# Side-chain changes in an antibody Fv directed at a YlmC/YmxH family sporulation protein

The target is a sporulation protein of the YlmC/YmxH family from Eubacteriales.

Target sequence (residues named without a prefix): MRFWELSNKDVINCKNGHRLGCVGDLEIDVCKLCITDFYVPTGGKYCGCLGKKSEYKIPVGAVIRIGVDSILVDIDEKKCLVK

Starting Fv (heavy chain H: and light chain L:, each numbered sequentially): VH: QVQLVQSGGEVKKPGASVKVSCKASGYTSKNYFVSWVRQAPGQGLEWMGWILPDFGVTNYEQKFQGRVTMTTDTSTGTAYMELRSLTSDDTAVYYCAREPPSAPTYFDDDDSDVWGQGTTVTVSS VL: DIQLTQSPDSLAVSLGERATINCKSSQSLYLESYDVDLLAWYQQKPGQPPKLLIYWGKNRASGVPDRFSGSGSGTDFTLTISSLQAEDVAVYYCQQSDDSGRTFGGGTKVDIK

All structures and outcomes here come from prediction rather than measurement, and real binding may differ.

## H:K30R + H:N31S + H:S102P + L:S100T

In CDR-H1, H:K30 forms a salt bridge with target D69, while H:N31 packs against and hydrogen-bonds to D10 and D69. H:S102 bonds to the G17 backbone, and L:S100 grazes K15 and N16. Grafting the four changes onto the starting design leaves its predicted grip about the same, and they are not kept.

H:R30 finds no steady partner, and H:S31 retains only the D10 bond. H:P102 rests on G17 and target H18, and L:T100 on N16, so new packing may offset the lost polar contacts.

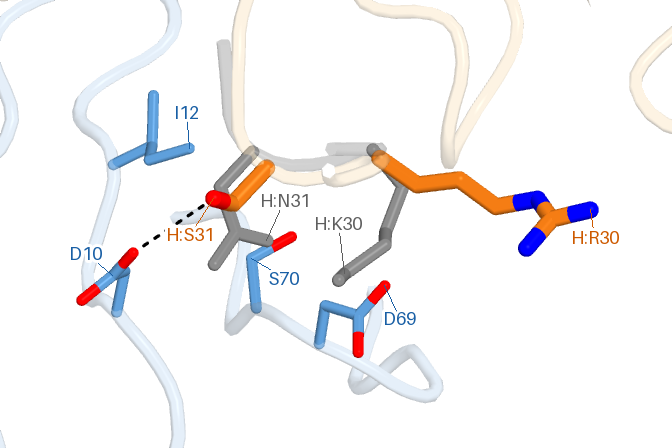
H:N31S and H:K30R near D10, I12, D69 and S70, with old side chains gray, new ones orange and target residues blue. The close-ups each come from a single predicted structure, whose polar contacts are dashed; the description keeps to bonds found in a majority of the models.

## L:S33R

L:S33, in CDR-L1, hydrogen-bonds to Y56 and touches L81. With arginine here, binding is predicted to be worse, and the serine stays.

The model cannot place the complex with confidence. A long, positively charged side chain may fit poorly where a small hydroxyl group sat.

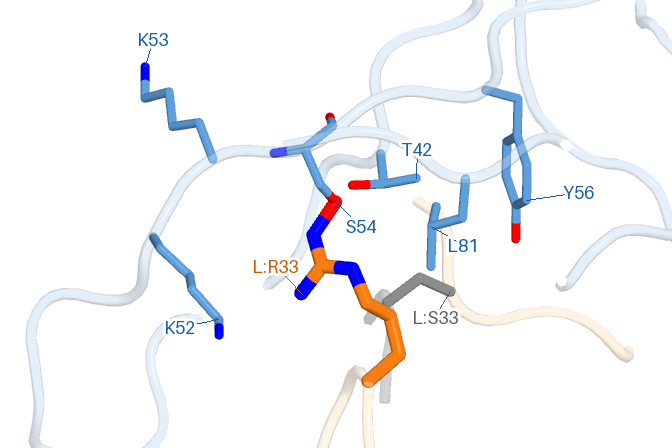
L:S33R with target T42, K52, K53, S54, Y56 and L81.

## H:D54E

H:D54, in CDR-H2, lies at the edge of contact with R65, D69 and S70. For glutamate, the model expects binding to rise, and this variant becomes the working design.

H:E54 packs on G67 and D69 and hydrogen-bonds to the backbone of V68, D69 and S70, as well as the S70 side chain. The extra methylene probably brings the carboxylate within reach of the loop's amide groups, outweighing repulsion from nearby D69.

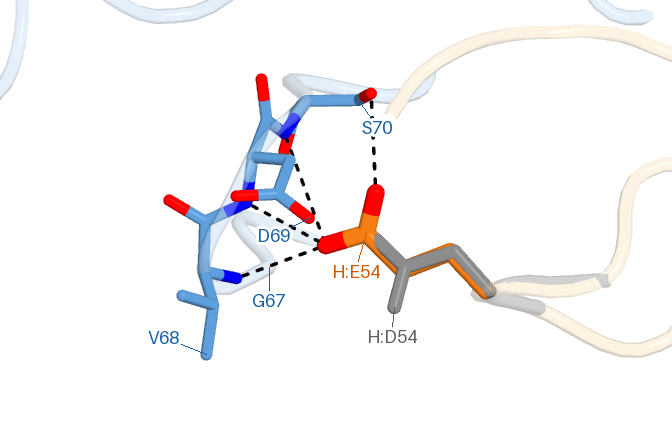
H:D54E beside target G67, V68, D69 and S70.

## L:E32V + L:S33E + L:D98G + L:R102L

L:E32 skims K83, and L:S33 now lies against T42 and L81. In CDR-L3, the L:D98 backbone bonds to target H18, and L:R102 to the N16 backbone. These changes leave an equally good predicted binder and are set aside.

L:E33 keeps its packing and adds a backbone bond to T42, but L:V32 and L:L102 have no stable contacts, and L:G98 only brushes H18. Either gains and losses cancel, or these light-chain bonds contribute little.

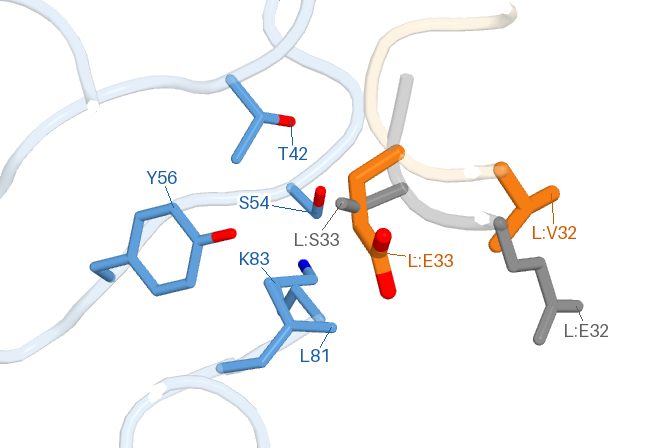
L:S33E and L:E32V with target T42, S54, Y56, L81 and K83.

## H:N31Q + L:D99T

In the working design, H:N31 bonds to D10 and S70, packs on D10 and D69, and reaches R19 through its backbone. L:D99 makes marginal contact with N16. The pair has no clear effect on the modelled grip and is not adopted.

The longer H:Q31 keeps only the D69 packing, and L:T99 remains peripheral. New backbone bonds from H:F55 to R65 and H:Y106 to R19 may compensate.

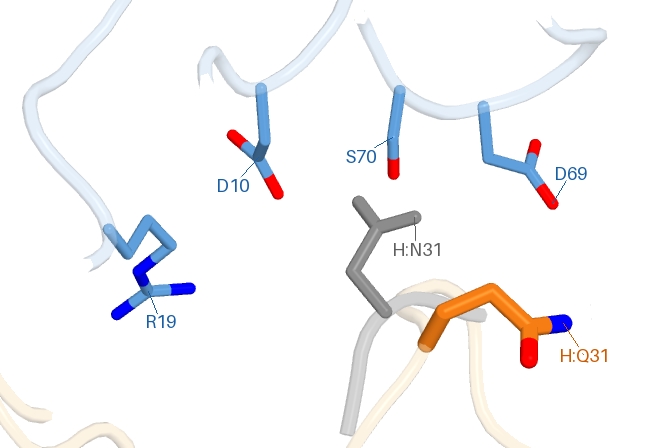
H:N31Q among target D10, R19, D69 and S70.

## H:F33L + H:E54F + H:Y106F + L:S100G

H:F33 covers I12 and G17, and H:E54 holds the G67–S70 loop. H:Y106 is only just in contact with K45, as is L:S100 with K15 and N16. The prediction is for worse binding, so the working design stands.

H:F54 cannot accept the loop's hydrogen bonds and merely grazes R65, while H:L33 loses I12. H:F106 gains packing on G44 and K45, and L:G100 stays marginal. Losing the glutamate is a plausible cause, though it is not isolated.

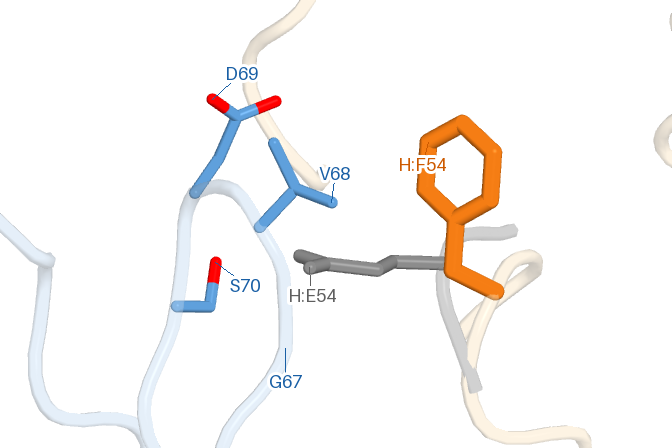
H:E54F at target G67, V68, D69 and S70.

## H:K30R + L:R102Y

H:K30 pairs with D69, and L:R102 bonds to the N16 backbone. For this combination, the model expects binding to hold, and neither change is retained.

H:R30 moves its salt bridge to D10, bonds to the N8 backbone and still touches D69. L:Y102 preserves the N16 bond. Both seem to exchange one polar interaction for a comparable one.

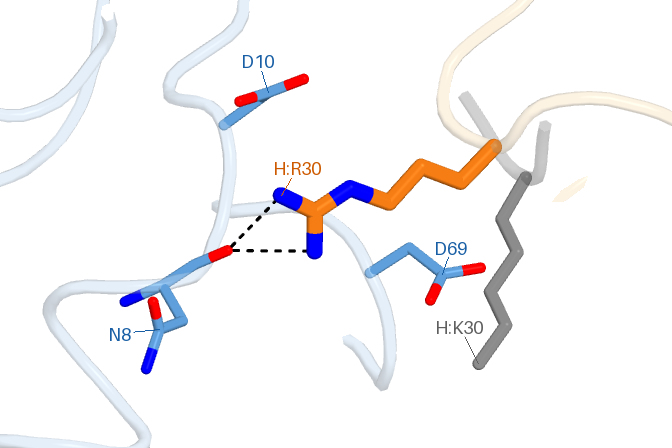
H:K30R with target N8, D10 and D69.

## H:K30R

Here the lysine that bridges to D69 is replaced alone. The change leaves a binder of similar predicted strength, and H:K30 remains.

H:R30 again pairs with D10, but also approaches the positively charged R19. Switching between the aspartates appears to bring no net benefit.

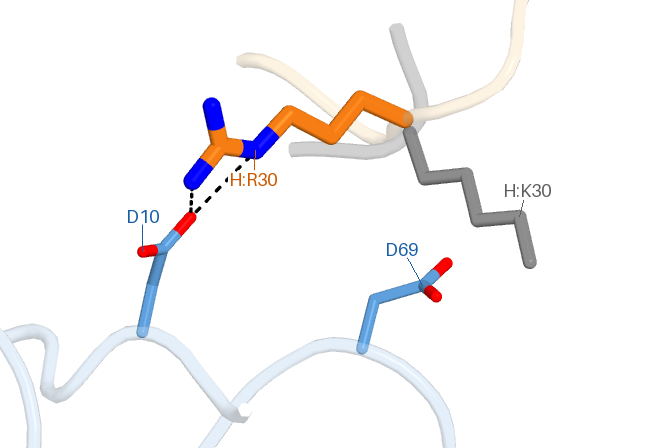
H:K30R beside target D10 and D69.

## H:E54R + H:D111Q

H:E54 bonds to the G67–S70 loop, while H:D111 in CDR-H3, initially salt-bridged to R19, now barely reaches it. Introducing both changes greatly loosens the predicted grip, and they are discarded.

No reliable pose emerges. Arginine might seem a natural partner for D69, but it cannot accept hydrogen bonds from backbone amides as glutamate does. Removing the negative charge near R19 may also contribute.

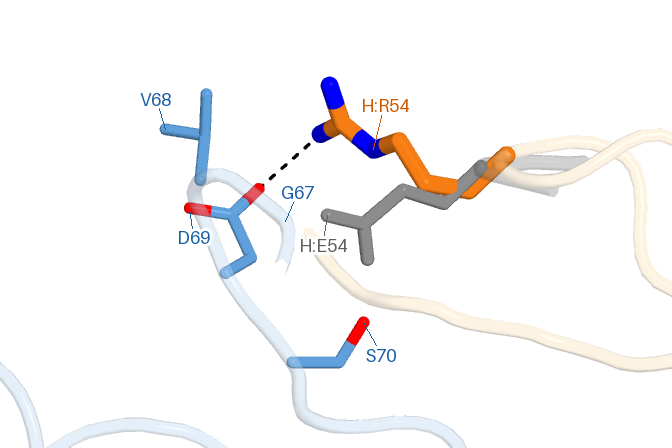
H:E54R with target G67, V68, D69 and S70.

## H:P104S

H:P104, in CDR-H3, makes only glancing contact with R19. The likely result of serine is no change in binding, and the proline stays.

H:S104 packs on R19 and hydrogen-bonds to it, including backbone to backbone. H:A103 also gains a backbone bond to R19, and H:T105 touches T42. Greater loop flexibility may cancel the value of these contacts.

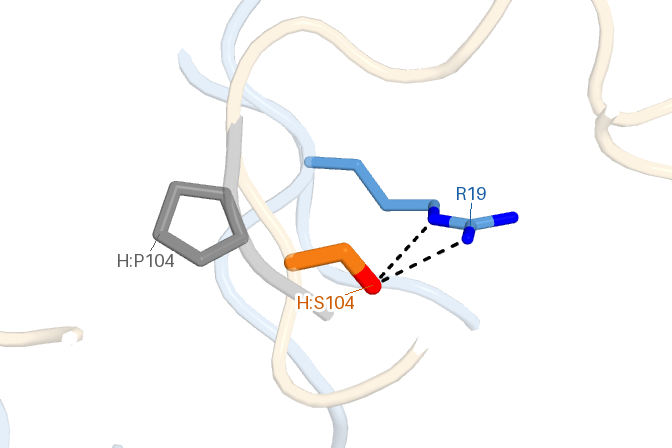
H:P104S next to target R19.

## H:Y32N + H:F55V

H:Y32 has no persistent target contact, whereas H:F55 lies across R65, G67, S70 and L72. The model expects binding to fall with this pair, which is rejected.

H:V55 reaches R65 and L72 but loses G67 and S70, suggesting that the patch needs the breadth of a ring. H:N32 also makes no contact, although an indirect effect on CDR-H1 is possible.

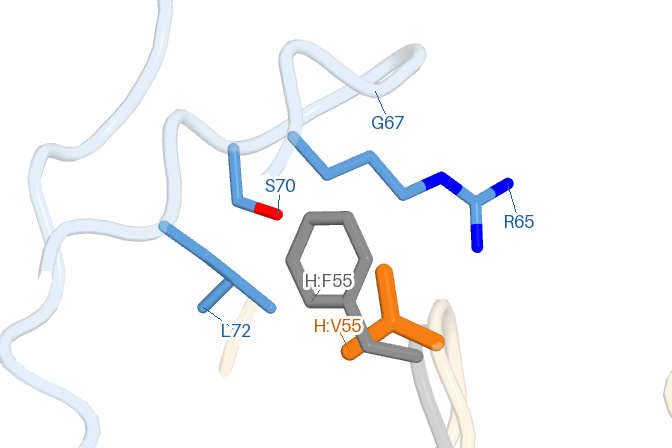
H:F55V against target R65, G67, S70 and L72.

## H:N31L + H:F55N + H:A103Y + L:R102N

H:N31 bonds to D10 and S70, H:F55 covers the patch around L72, H:A103 touches target H18, and L:R102 bonds to N16. Together the changes leave a far weaker predicted binder, and none is kept.

The pose is too uncertain to assign contacts. Leucine removes a polar side chain, asparagine replaces the packing ring, and tyrosine may crowd H18, but their effects cannot be separated from each other or from L:R102N.

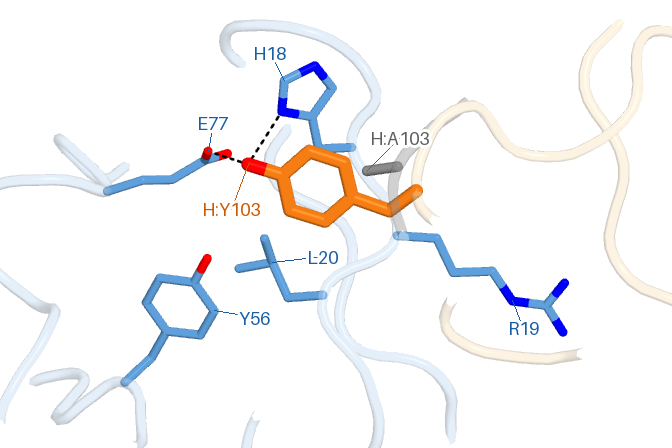
H:A103Y with target H18, R19, L20, Y56 and E77.

## H:N31S + H:P101M

H:N31 contacts D10, R19, D69 and S70, while H:P101 in CDR-H3 has no steady contact in the working design. Grafting on this pair improves the predicted grip, and both changes are carried forward.

H:S31 keeps the bonds to D10 and S70 and bonds to the D69 backbone. H:M101 packs on I12 and R19, although H:F33 loses I12 and H:S102 and H:A103 also give up contacts. Methionine plausibly fills nonpolar space between I12 and the R19 stalk, but neither change is tested alone.

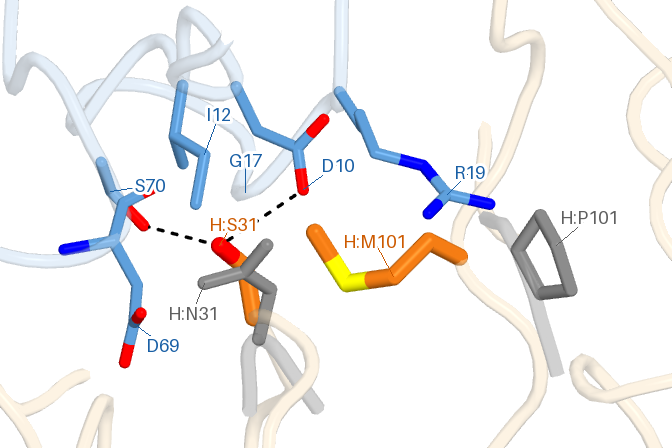
H:N31S and H:P101M with target D10, I12, G17, R19, D69 and S70.

## H:K30R + H:P104S + H:T105P + L:L31D

H:K30 now sits near the like charge of R19, on which H:P104 packs. H:T105 brushes L20 and G21, and L:L31 has no lasting contact. Better binding is predicted, and all four changes enter the working design.

H:R30 bridges to D10, though still close to R19. H:S104 packs on target H18 and R19 and bonds to the R19 backbone, while H:P105 rests on H18. L:D31 lies near E77, an apparently unfavorable pairing. Elsewhere, H:F33 regains I12, H:Y106 meets G21 and L:Y34 meets G43.

H:K30R and H:P104S were each neutral alone in the earlier background. Moving the proline along by one residue may reshape CDR-H3 to suit this strand, but no single change can be credited.

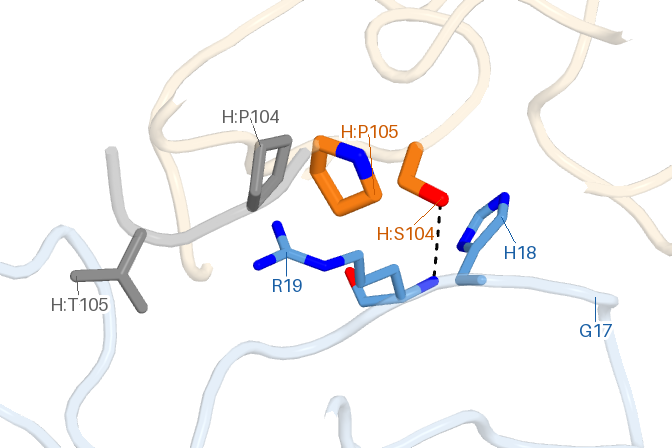
H:T105P and H:P104S at target G17, H18 and R19, with the old binder laid onto the new pose.

## H:A103T + L:Y34F

H:A103 now just grazes target H18. L:Y34 bonds to the L20 backbone and packs on T42 and G43. The model expects binding to hold with these changes, which are not taken up.

H:T103 is equally marginal. L:F34 loses the hydrogen bond but keeps the packing and adds Y56, suggesting that the ring matters more than its hydroxyl.

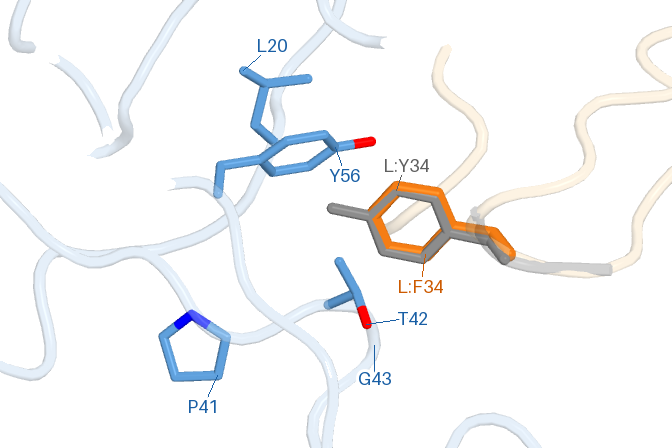
L:Y34F with target L20, P41, T42, G43 and Y56.

## H:P105I

H:P105 sits against target H18. Isoleucine leaves a weaker predicted binder, so the proline is retained.

H:I105 packs on R19 instead, and H:S104 also loses H18. Contacts gained by H:S31, L:E32 and L:S33 do not make up the difference. Proline's constrained backbone probably holds the loop against H18.

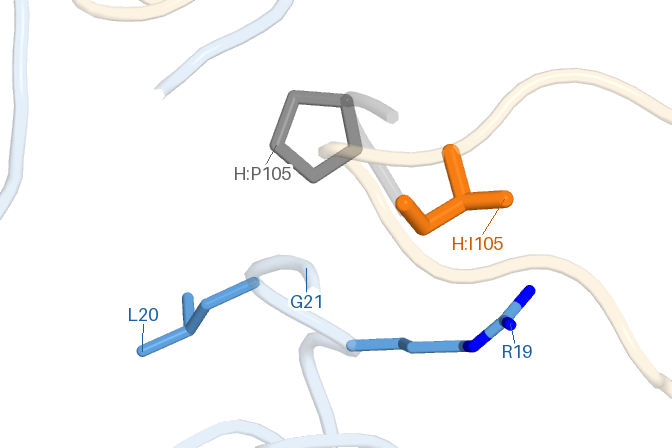
H:P105I near target R19, L20 and G21, with the old binder laid onto the new pose.

## H:S102P + L:Y34F

H:S102 no longer touches the target steadily, and L:Y34 contacts L20, T42 and G43. Adding this pair loosens the predicted grip, and the working design is unchanged.

H:P102 makes no stable contact, while L:F34 packs on L20, T42 and Y56 without the hydrogen bond. The contacts do not explain the decline. Each change appeared earlier in a neutral combination, but the extra proline may strain CDR-H3 in its altered form.

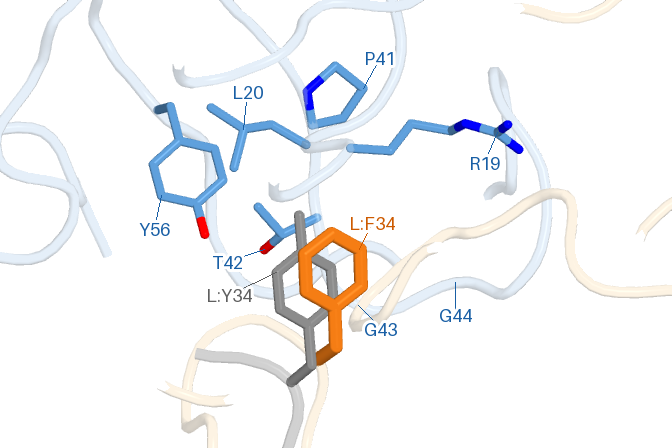
L:Y34F with target R19, L20, P41, T42, G43, G44 and Y56.

## The resulting design and the target's preferences

The best design carries H:K30R + H:N31S + H:D54E + H:P101M + H:P104S + H:T105P + L:L31D. It has a confidently modelled interface and is predicted to bind far better than the starting Fv.

Its sequence is: VH: QVQLVQSGGEVKKPGASVKVSCKASGYTSRSYFVSWVRQAPGQGLEWMGWILPEFGVTNYEQKFQGRVTMTTDTSTGTAYMELRSLTSDDTAVYYCAREPMSASPYFDDDDSDVWGQGTTVTVSS VL: DIQLTQSPDSLAVSLGERATINCKSSQSLYDESYDVDLLAWYQQKPGQPPKLLIYWGKNRASGVPDRFSGSGSGTDFTLTISSLQAEDVAVYYCQQSDDSGRTFGGGTKVDIK

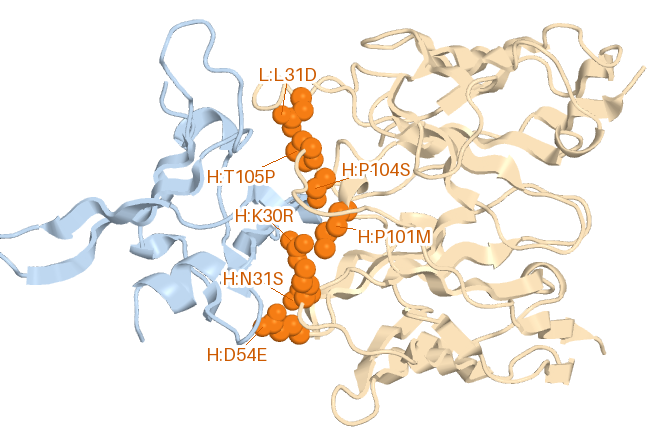
The final complex, with the target pale blue, the binder pale orange and side chains that differ from the start as orange spheres.

The predictions most clearly favor glutamate at H:54, long enough to accept hydrogen bonds from the target's V68–S70 backbone, beside a broad aromatic residue at H:55 covering R65, G67, S70 and L72. Around I12 and the G17–G21 strand, they favor nonpolar packing from H:F33, H:W50, H:L52, H:M101 and H:Y106, with a small polar residue at H:104 and proline at H:105 against H18.

Near D10 and D69, lysine or arginine serves at H:30, and serine at H:31 is compatible with improvement. On the light chain, the favored arrangement has an aromatic ring at L:34 against T42 and a serine at L:33 near Y56, whereas the CDR-L3 bonds appear more dispensable.

The predictions disfavor arginine at L:33 and isoleucine at H:105. On the weaker evidence of combined changes, they also argue against aromatic or positive residues at H:54, smaller side chains at H:55, and proline at H:102 once CDR-H3 has been altered.